The target is the putative Se/S carrier protein-like domain-containing protein from Eubacteriales.

Target sequence: MIYLSFYTTTHSMQGEAEAKKRGVNAALCPTPRRIGGSCSLSLRFDGPDAESAGRAFFDSMTVPCTLYRMEGEEPERLAHRDA

Starting minibinder sequence: NHREYIVEVKEVGATIKIEVDRDEVVRINYEKDGIVIRIVAELEGDVWHIKSSALNKKTGKTYEVALDAEDRSVEEVRQMLTDIFIGNYQIITQ

Here is the predicted structure of the unmutated complex.
């Protein structure tokens, strides 16, 4: 499972709207409990291309966000952007 | 069992009321200064079905959210609805 987390719910919601415009297979979802330090909602990328889509989406963002891979309950930080 | 929480949401300068029924339904209904936001979370089994709608009457701008949340407490859902309120408010007032 691939997640993109933001510091604010507004950014998460704007991210979902942008993903829909681009036709990216991503959806707004509750942030997994093992992912700390972010708002309660994140983007989940689905399907066989989820990781590549998530990385491309992360690269296009200009706001603080963190890309995670979740296998079971363990998060792995794939990329991170401060301000 | 019905409970109400009055919450000051400093991020947007609003005071909201969160209504909780039987720990199975959580609602926010807000209307002030042309801003209308309605959020409902309903528990079915272990899954909360969450929907929101927001309207700015002055601009006609709208925004909607729908998602499901598995294995969340009613306290966690109250916080999620507060966060969704903030996001809806900020998006429709930009």
């Amino acid at each position: 499972m691939i997640y993109l987390s933001f510091y604010t719910t507004t950014h998460s919601m704007q991210g979902e709207a942008e993903a829909k415009k681009r036709g990216v297979n991503a959806a707004l979802c509750p942030t997994p409990r093992r992912i700390g330090g972010s708002c309660s909602l994140s983007l989940r990328f689905d399907g066989p291309d989820a990781e590549s889509a998530g990385r491309a989406f992360f690269d296009s963002m200009t706001v603080p966000c963190t890309l995670y891979r979740m296998e079971g309950e363990e998060p792995e930080r794939l990329a991170h952007r401060d301000a | 069992n019905h409970r109400e929480y009055i919450v000051e949401v400093k991020e947007v300068g609003a005071t909201i009321k969160i209504e909780v029924d039987r720990d199975e339904v959580v609602r926010i209904n807000y209307e002030k200064d042309g801003i209308v936001i309605r959020i409902v979370a309903e528990l079915e089994g272990d899954v909360w079905h969450i929907k929101s709608s927001a309207l700015n009457k002055k601009t006609g701008k709208t925004y909607e959210v729908a998602l499901d949340a598995e294995d969340r407490s009613v306290e966690e859902v109250r916080q999620m609805l507060t966060d969704i309120f903030i996001g809806n408010y900020q998006i429709i007032t930009q």

All structures and binding outcomes described here were predicted computationally, not measured.

## Variant 1

The binder mutations L67->I and E76->L together ranked worse than the starting design, which remained the current lead. On binder strand 6, L67 had rested against target C29 and P30, whereas isoleucine lay against L28 and L41. On helix 1, E76 had formed a salt bridge with target R33, which uncharged leucine could not replace. Either change could have been responsible.

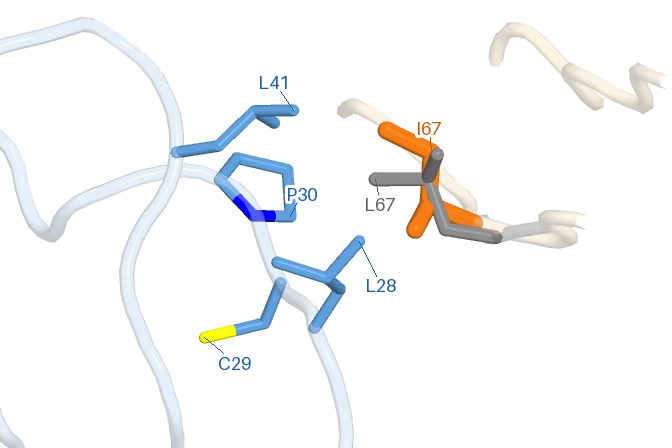
L67->I near target L28, C29, P30 and L41, with the old side chain gray, the new one orange and target residues blue. In every panel, a dashed line is a polar contact in that particular model; the description keeps to bonds found in a majority of the models.

## Variant 2

L67->D came out far behind in the prediction. The binder could no longer be placed reliably on the target. Leucine had covered target C29 and P30, and a charged aspartate was probably too costly to bury against such a nonpolar patch.

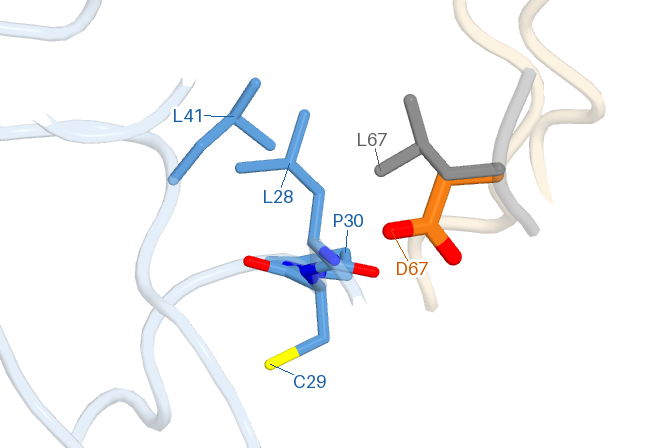
L67->D beside target L28, C29, P30 and L41.

## Variant 3

Pairing V65->T with L67->N ranked far worse. Binder position 65 moved its contact from target M13 to L28, while N67 left C29 and P30 and only grazed L28 and L41. Both mutations put polar groups against a hydrophobic surface, a plausible reason for the drop.

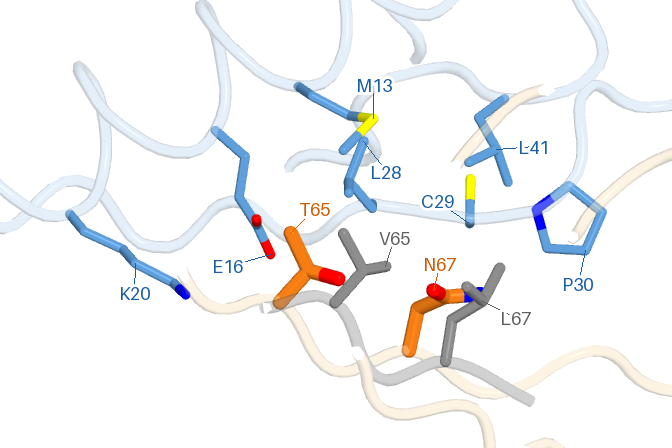
V65->T and L67->N with target residues including M13, L28, C29, P30 and L41.

## Variant 4

On its own, E76->Q ranked worse than the current lead. Glutamine has nearly the shape of glutamate but no charge, and the salt bridge to target R33 gave way to no lasting contact. Contacts along binder strand 6 also shifted, but the simplest inference was that the negative charge mattered.

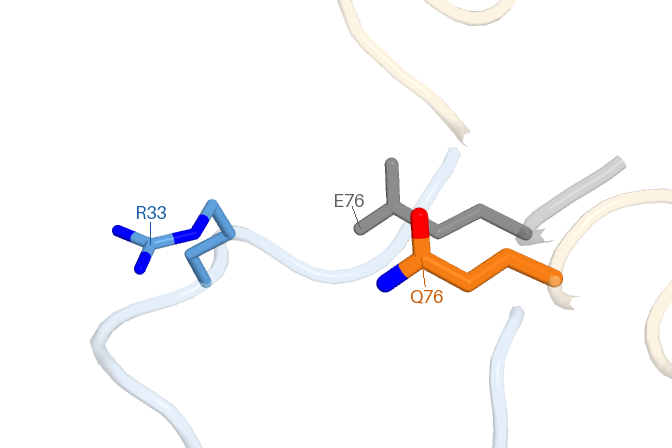
E76->Q and target R33.

## Variant 5

With D71->Q and R72->W, the design fell far behind. In this binder loop, the D71 backbone had hydrogen-bonded to target R33, while R72 had bonded to the T31 backbone and lain against R33. The variant had no dependable docked arrangement, so it was unclear whether tryptophan's bulk or the lost aspartate was at fault.

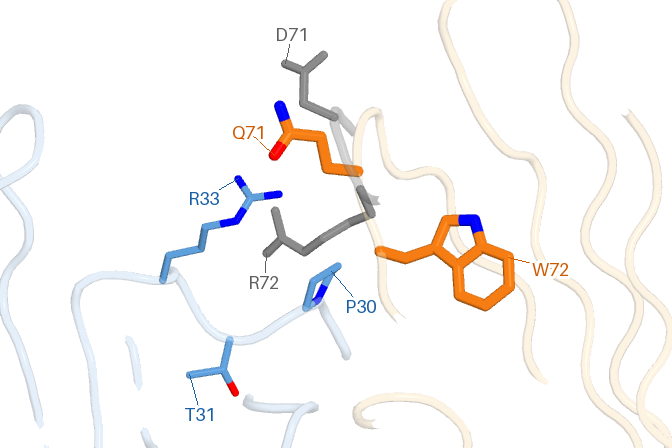
D71->Q and R72->W, laid onto the earlier design's pose, near target P30, T31 and R33.

## Variant 6

Q90->E and T93->Q ranked better, and both were carried forward in the current lead. Binder E90 kept the hydrogen bond that glutamine had made to target T10 and also settled against that residue. Position 93 made no persistent contact before or after. A carboxylate may have been a better hydrogen-bond partner for threonine, although neither mutation was tested alone.

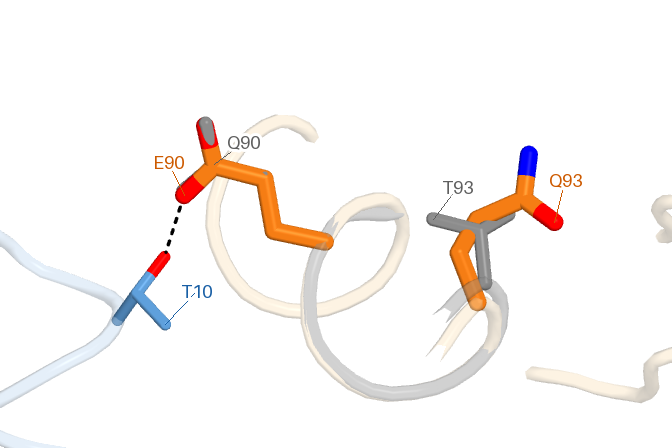
Q90->E and T93->Q with target T10.

## Variant 7

The combination of R72->K and E76->R ranked far worse, and the prediction found no reliable placement for the binder. E76 had paired with target R33, so arginine there probably turned attraction into repulsion. Lysine may also have failed to reproduce the contacts of R72 with target T31 and R33.

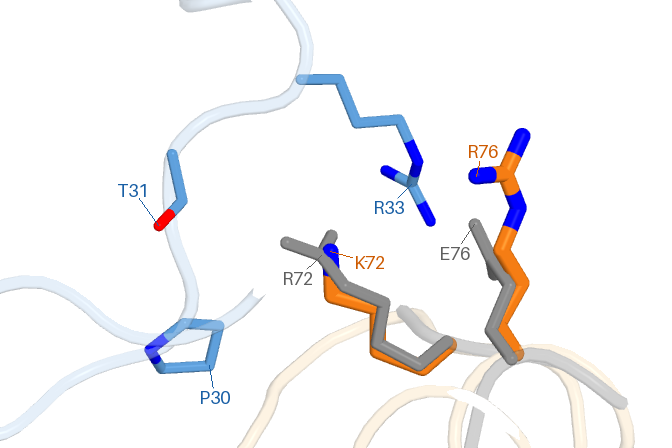
R72->K and E76->R, laid onto the earlier design's pose, near target P30, T31 and R33.

## Variant 8

Y63->F came out ahead and joined the current lead. On binder strand 6, tyrosine had touched target M13 and hydrogen-bonded to its backbone. Phenylalanine gave up that bond and lay against both M13 and A17. Elsewhere, binder I91 gained target T10 and binder I84 lost M13. The hydroxyl may have cost more to strip of water than its bond repaid.

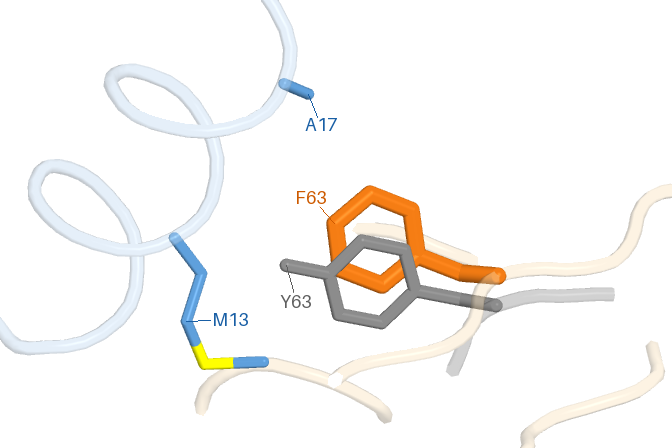
Y63->F beside target M13 and A17.

## Variant 9

E90->M together with I91->S ranked worse. Methionine touched target T10 but lost the hydrogen bond. Serine formed a bond to target Q14, yet gave up isoleucine's packing across T10, M13 and Q14. The new polar contact apparently did not offset these losses.

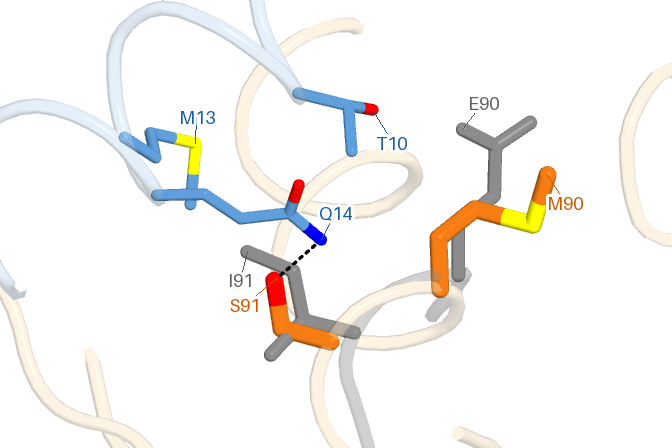
E90->M and I91->S with target T10, M13 and Q14.

## Variant 10

The prediction put A66->L with I91->F far behind the current lead. Binder position 66 had no stable target contact in either form. F91 kept target M13 and Q14 but exchanged T10 for A17, which binder F63 no longer reached. The larger ring may have crowded its neighbours, though an effect of L66 within the binder could not be excluded.

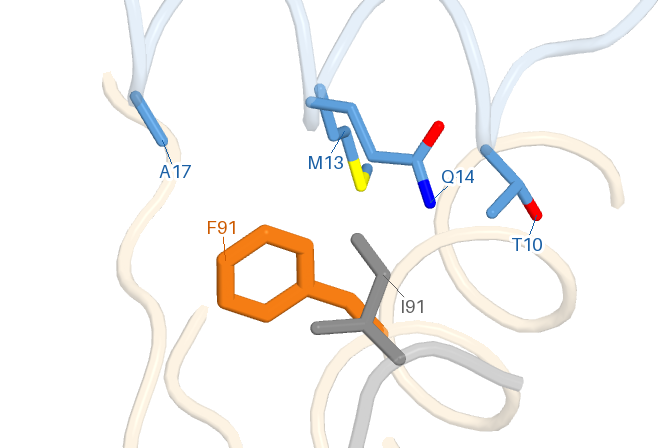
I91->F among target T10, M13, Q14 and A17.

## Variant 11

The single mutation E90->Y ranked worse. Glutamate's hydrogen bond to target T10 disappeared, and tyrosine only brushed that residue. This suggested that a flexible hydrogen-bond acceptor suited the site better than a large ring.

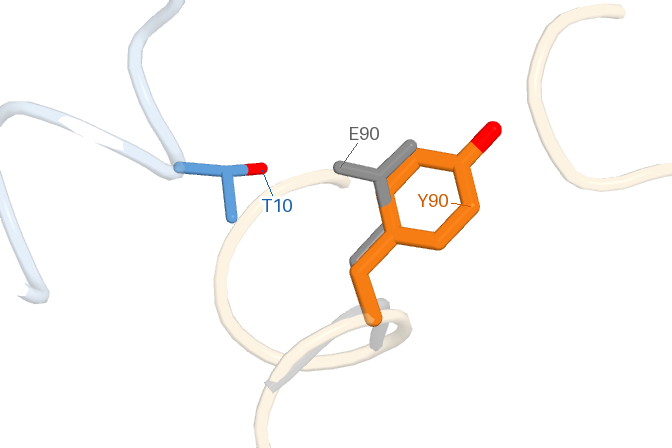
E90->Y next to target T10.

## Variant 12

A69->Q and E90->D came out far behind. The shorter D90 still bonded to target T10, and Q69 pressed on target P30, which alanine had hardly reached. However, binder D71 and R72 lost their hydrogen bonds to target R33 and T31, so extra bulk at 69 may have displaced the adjoining loop.

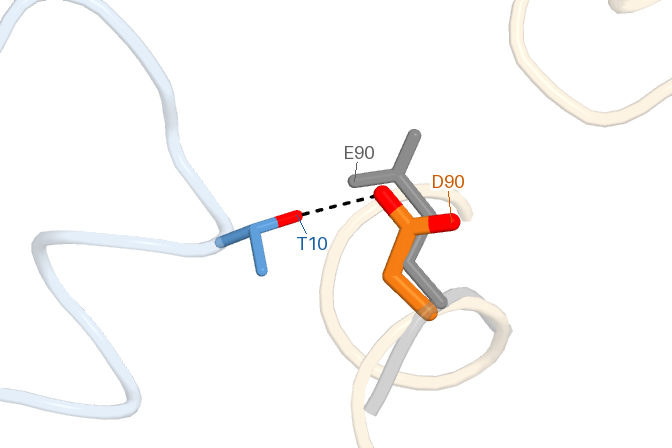
E90->D next to target T10.

## Variant 13

R72->Y with M80->I ranked about level with the current lead, and neither was kept. Tyrosine lost the bond to the target T31 backbone, but lay against P30 and R33 without bringing a positive charge near R33. Binder position 80 left target P30 and only skimmed L41. Gains and losses may have cancelled.

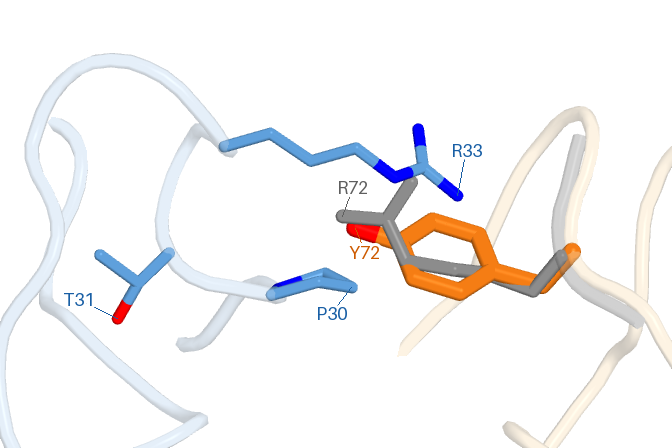
R72->Y near target P30, T31 and R33.

## Variant 14

D83->L and N88->L ranked better, and the pair entered the current lead. Binder position 83 kept target T9 and traded a hydrogen bond to S40 for packing against C39. L88 rested on target M13, which asparagine had only grazed. Binder E76, Q79 and M80 also gained contact with C39. A more hydrophobic helix face seemed to fit this surface better, though the credit could not be divided between the leucines.

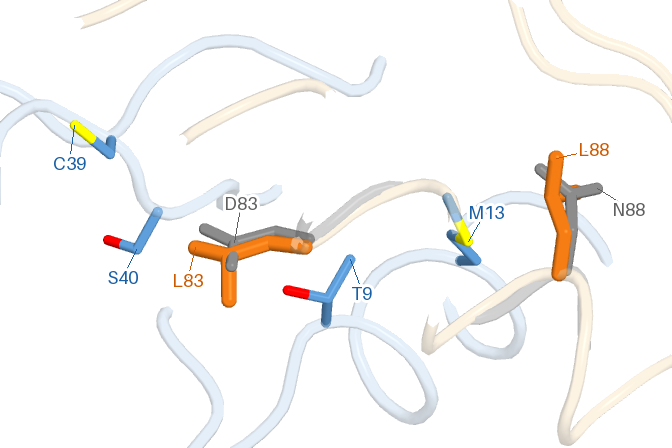
D83->L and N88->L with target T9, M13, C39 and S40.

## Variant 15

Introducing E76->I and L88->W left the design far behind. Isoleucine stayed against target S38 and C39 but lost the R33 salt bridge and the S38 hydrogen bond. Tryptophan still touched target M13, while binder F63 and V65 no longer did. Lost charge and crowding around M13 were both plausible causes.

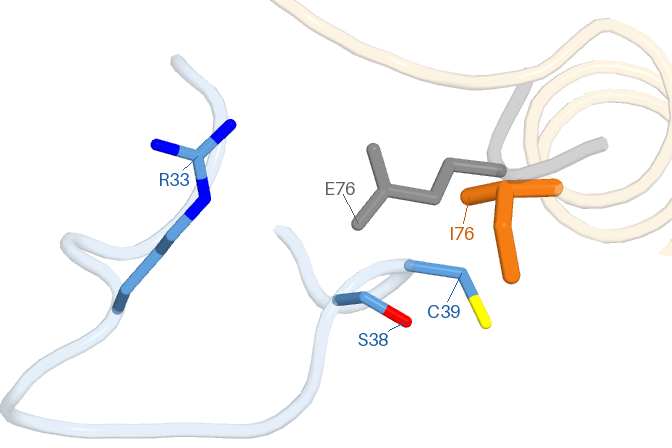
E76->I near target R33, S38 and C39.

## Variant 16

F63->V left the ranking essentially unchanged, so the current lead kept F63. Valine made no consistent target contact where phenylalanine had covered M13 and A17. The ring's packing therefore seemed dispensable, and the earlier gain from Y63->F may have owed more to removing the hydroxyl.

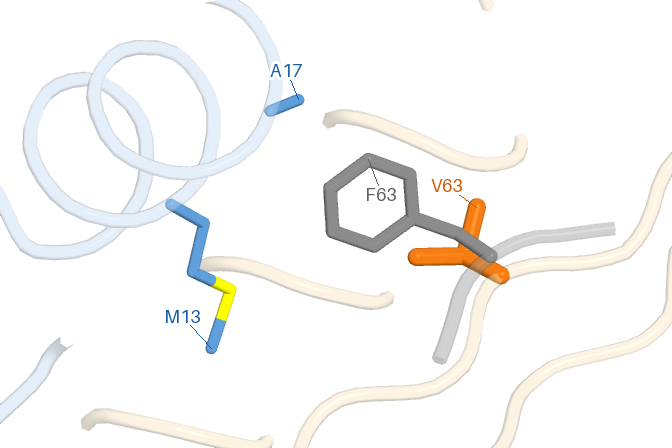
F63->V beside target M13 and A17.

## Variant 17

L67->M combined with L83->T ranked far worse. Methionine kept target C29 and P30 and added L28 and L41, while threonine kept T9 but lost C39. Binder R72 also let go of target T31 and R33. Broader contact at 67 thus did not ensure a better result, perhaps because the loop was disturbed or packing at 83 was reduced.

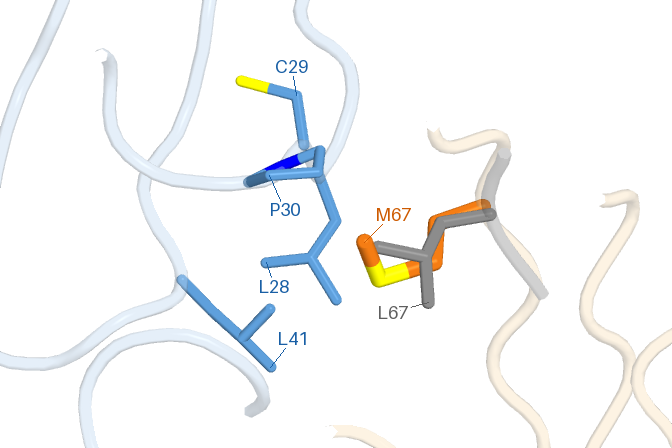
L67->M among target L28, C29, P30 and L41.

## Variant 18

A69->D and E90->D came out behind. As in variant 12, D90 held its bond to target T10, the enlarged residue 69 met P30, and binder R72 lost its bond to T31. Since both variants contained E90->D, crowding at 69 could not be separated from the effect of a shorter acid at 90.

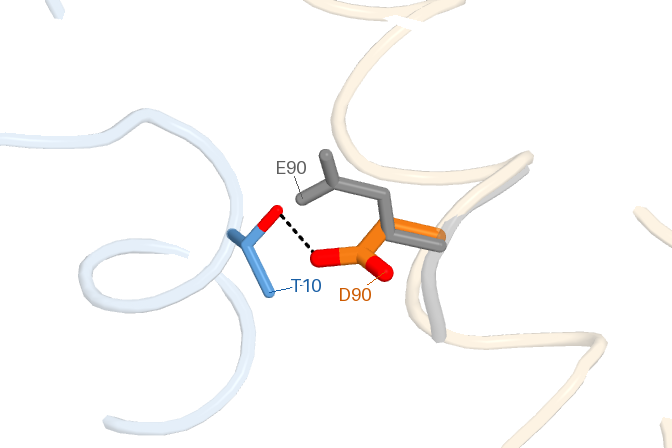
E90->D and target T10.

## Variant 19

Q79->N with L83->H ranked worse. Both original binder residues had touched target C39, and neither replacement did. Histidine hydrogen-bonded to target S40 instead, as the starting aspartate had, and binder E76 and M80 also lost C39. Packing around C39 again appeared more valuable than a bond to S40.

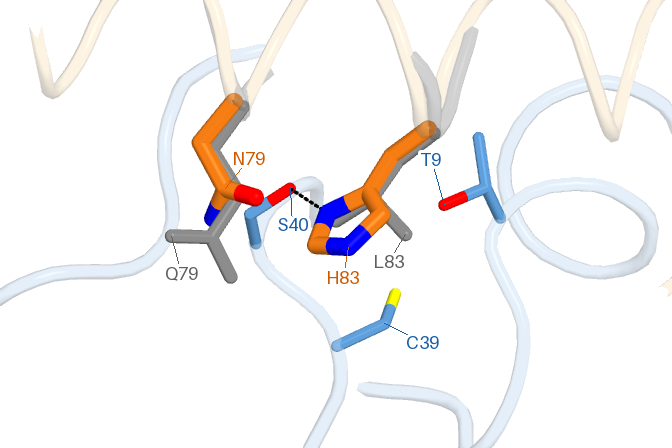
Q79->N and L83->H with target T9, C39 and S40.

## The final design

The best design overall was variant 14, carrying Y63->F, D83->L, N88->L, Q90->E and T93->Q. It ranked far better than the start, and its interface was predicted with confidence.

Final sequence: NHREYIVEVKEVGATIKIEVDRDEVVRINYEKDGIVIRIVAELEGDVWHIKSSALNKKTGKTFEVALDAEDRSVEEVRQMLTLIFIGLYEIIQQ

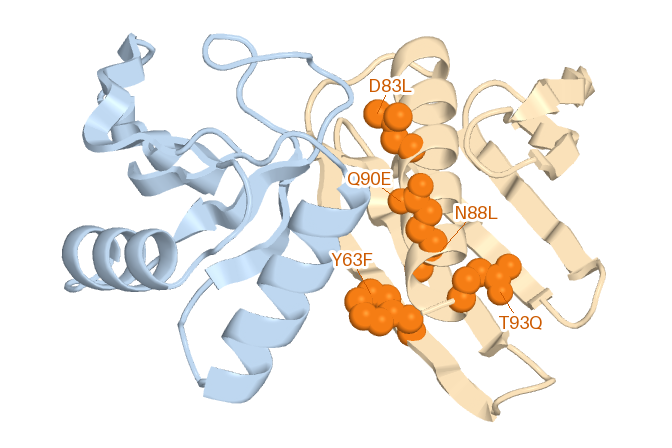
The final complex, with the target pale blue, the binder pale orange and side chains that differ from the start as orange spheres.

## What this target wants from a binder

The predictions favored moderately sized hydrophobic side chains across the binder's strand and helix: L67 on target C29 and P30, L83 on T9 and C39, L88 on M13, and I91 across T10, M13 and Q14. The evidence for 83, 88 and 91 came only from paired mutations. Around this packing, they favored glutamate at binder position 76, facing target R33, and at 90, bonding to T10. Binder position 63 accepted phenylalanine or valine, and 72 and 80 tolerated tyrosine and isoleucine together.

The clearest things to avoid were an acid at binder position 67, loss of the negative charge at 76, and tyrosine at 90. Paired mutations also cautioned against polar residues at 83, large rings at 88 or 91, and enlarging A69 beside the loop that met target T31 and R33.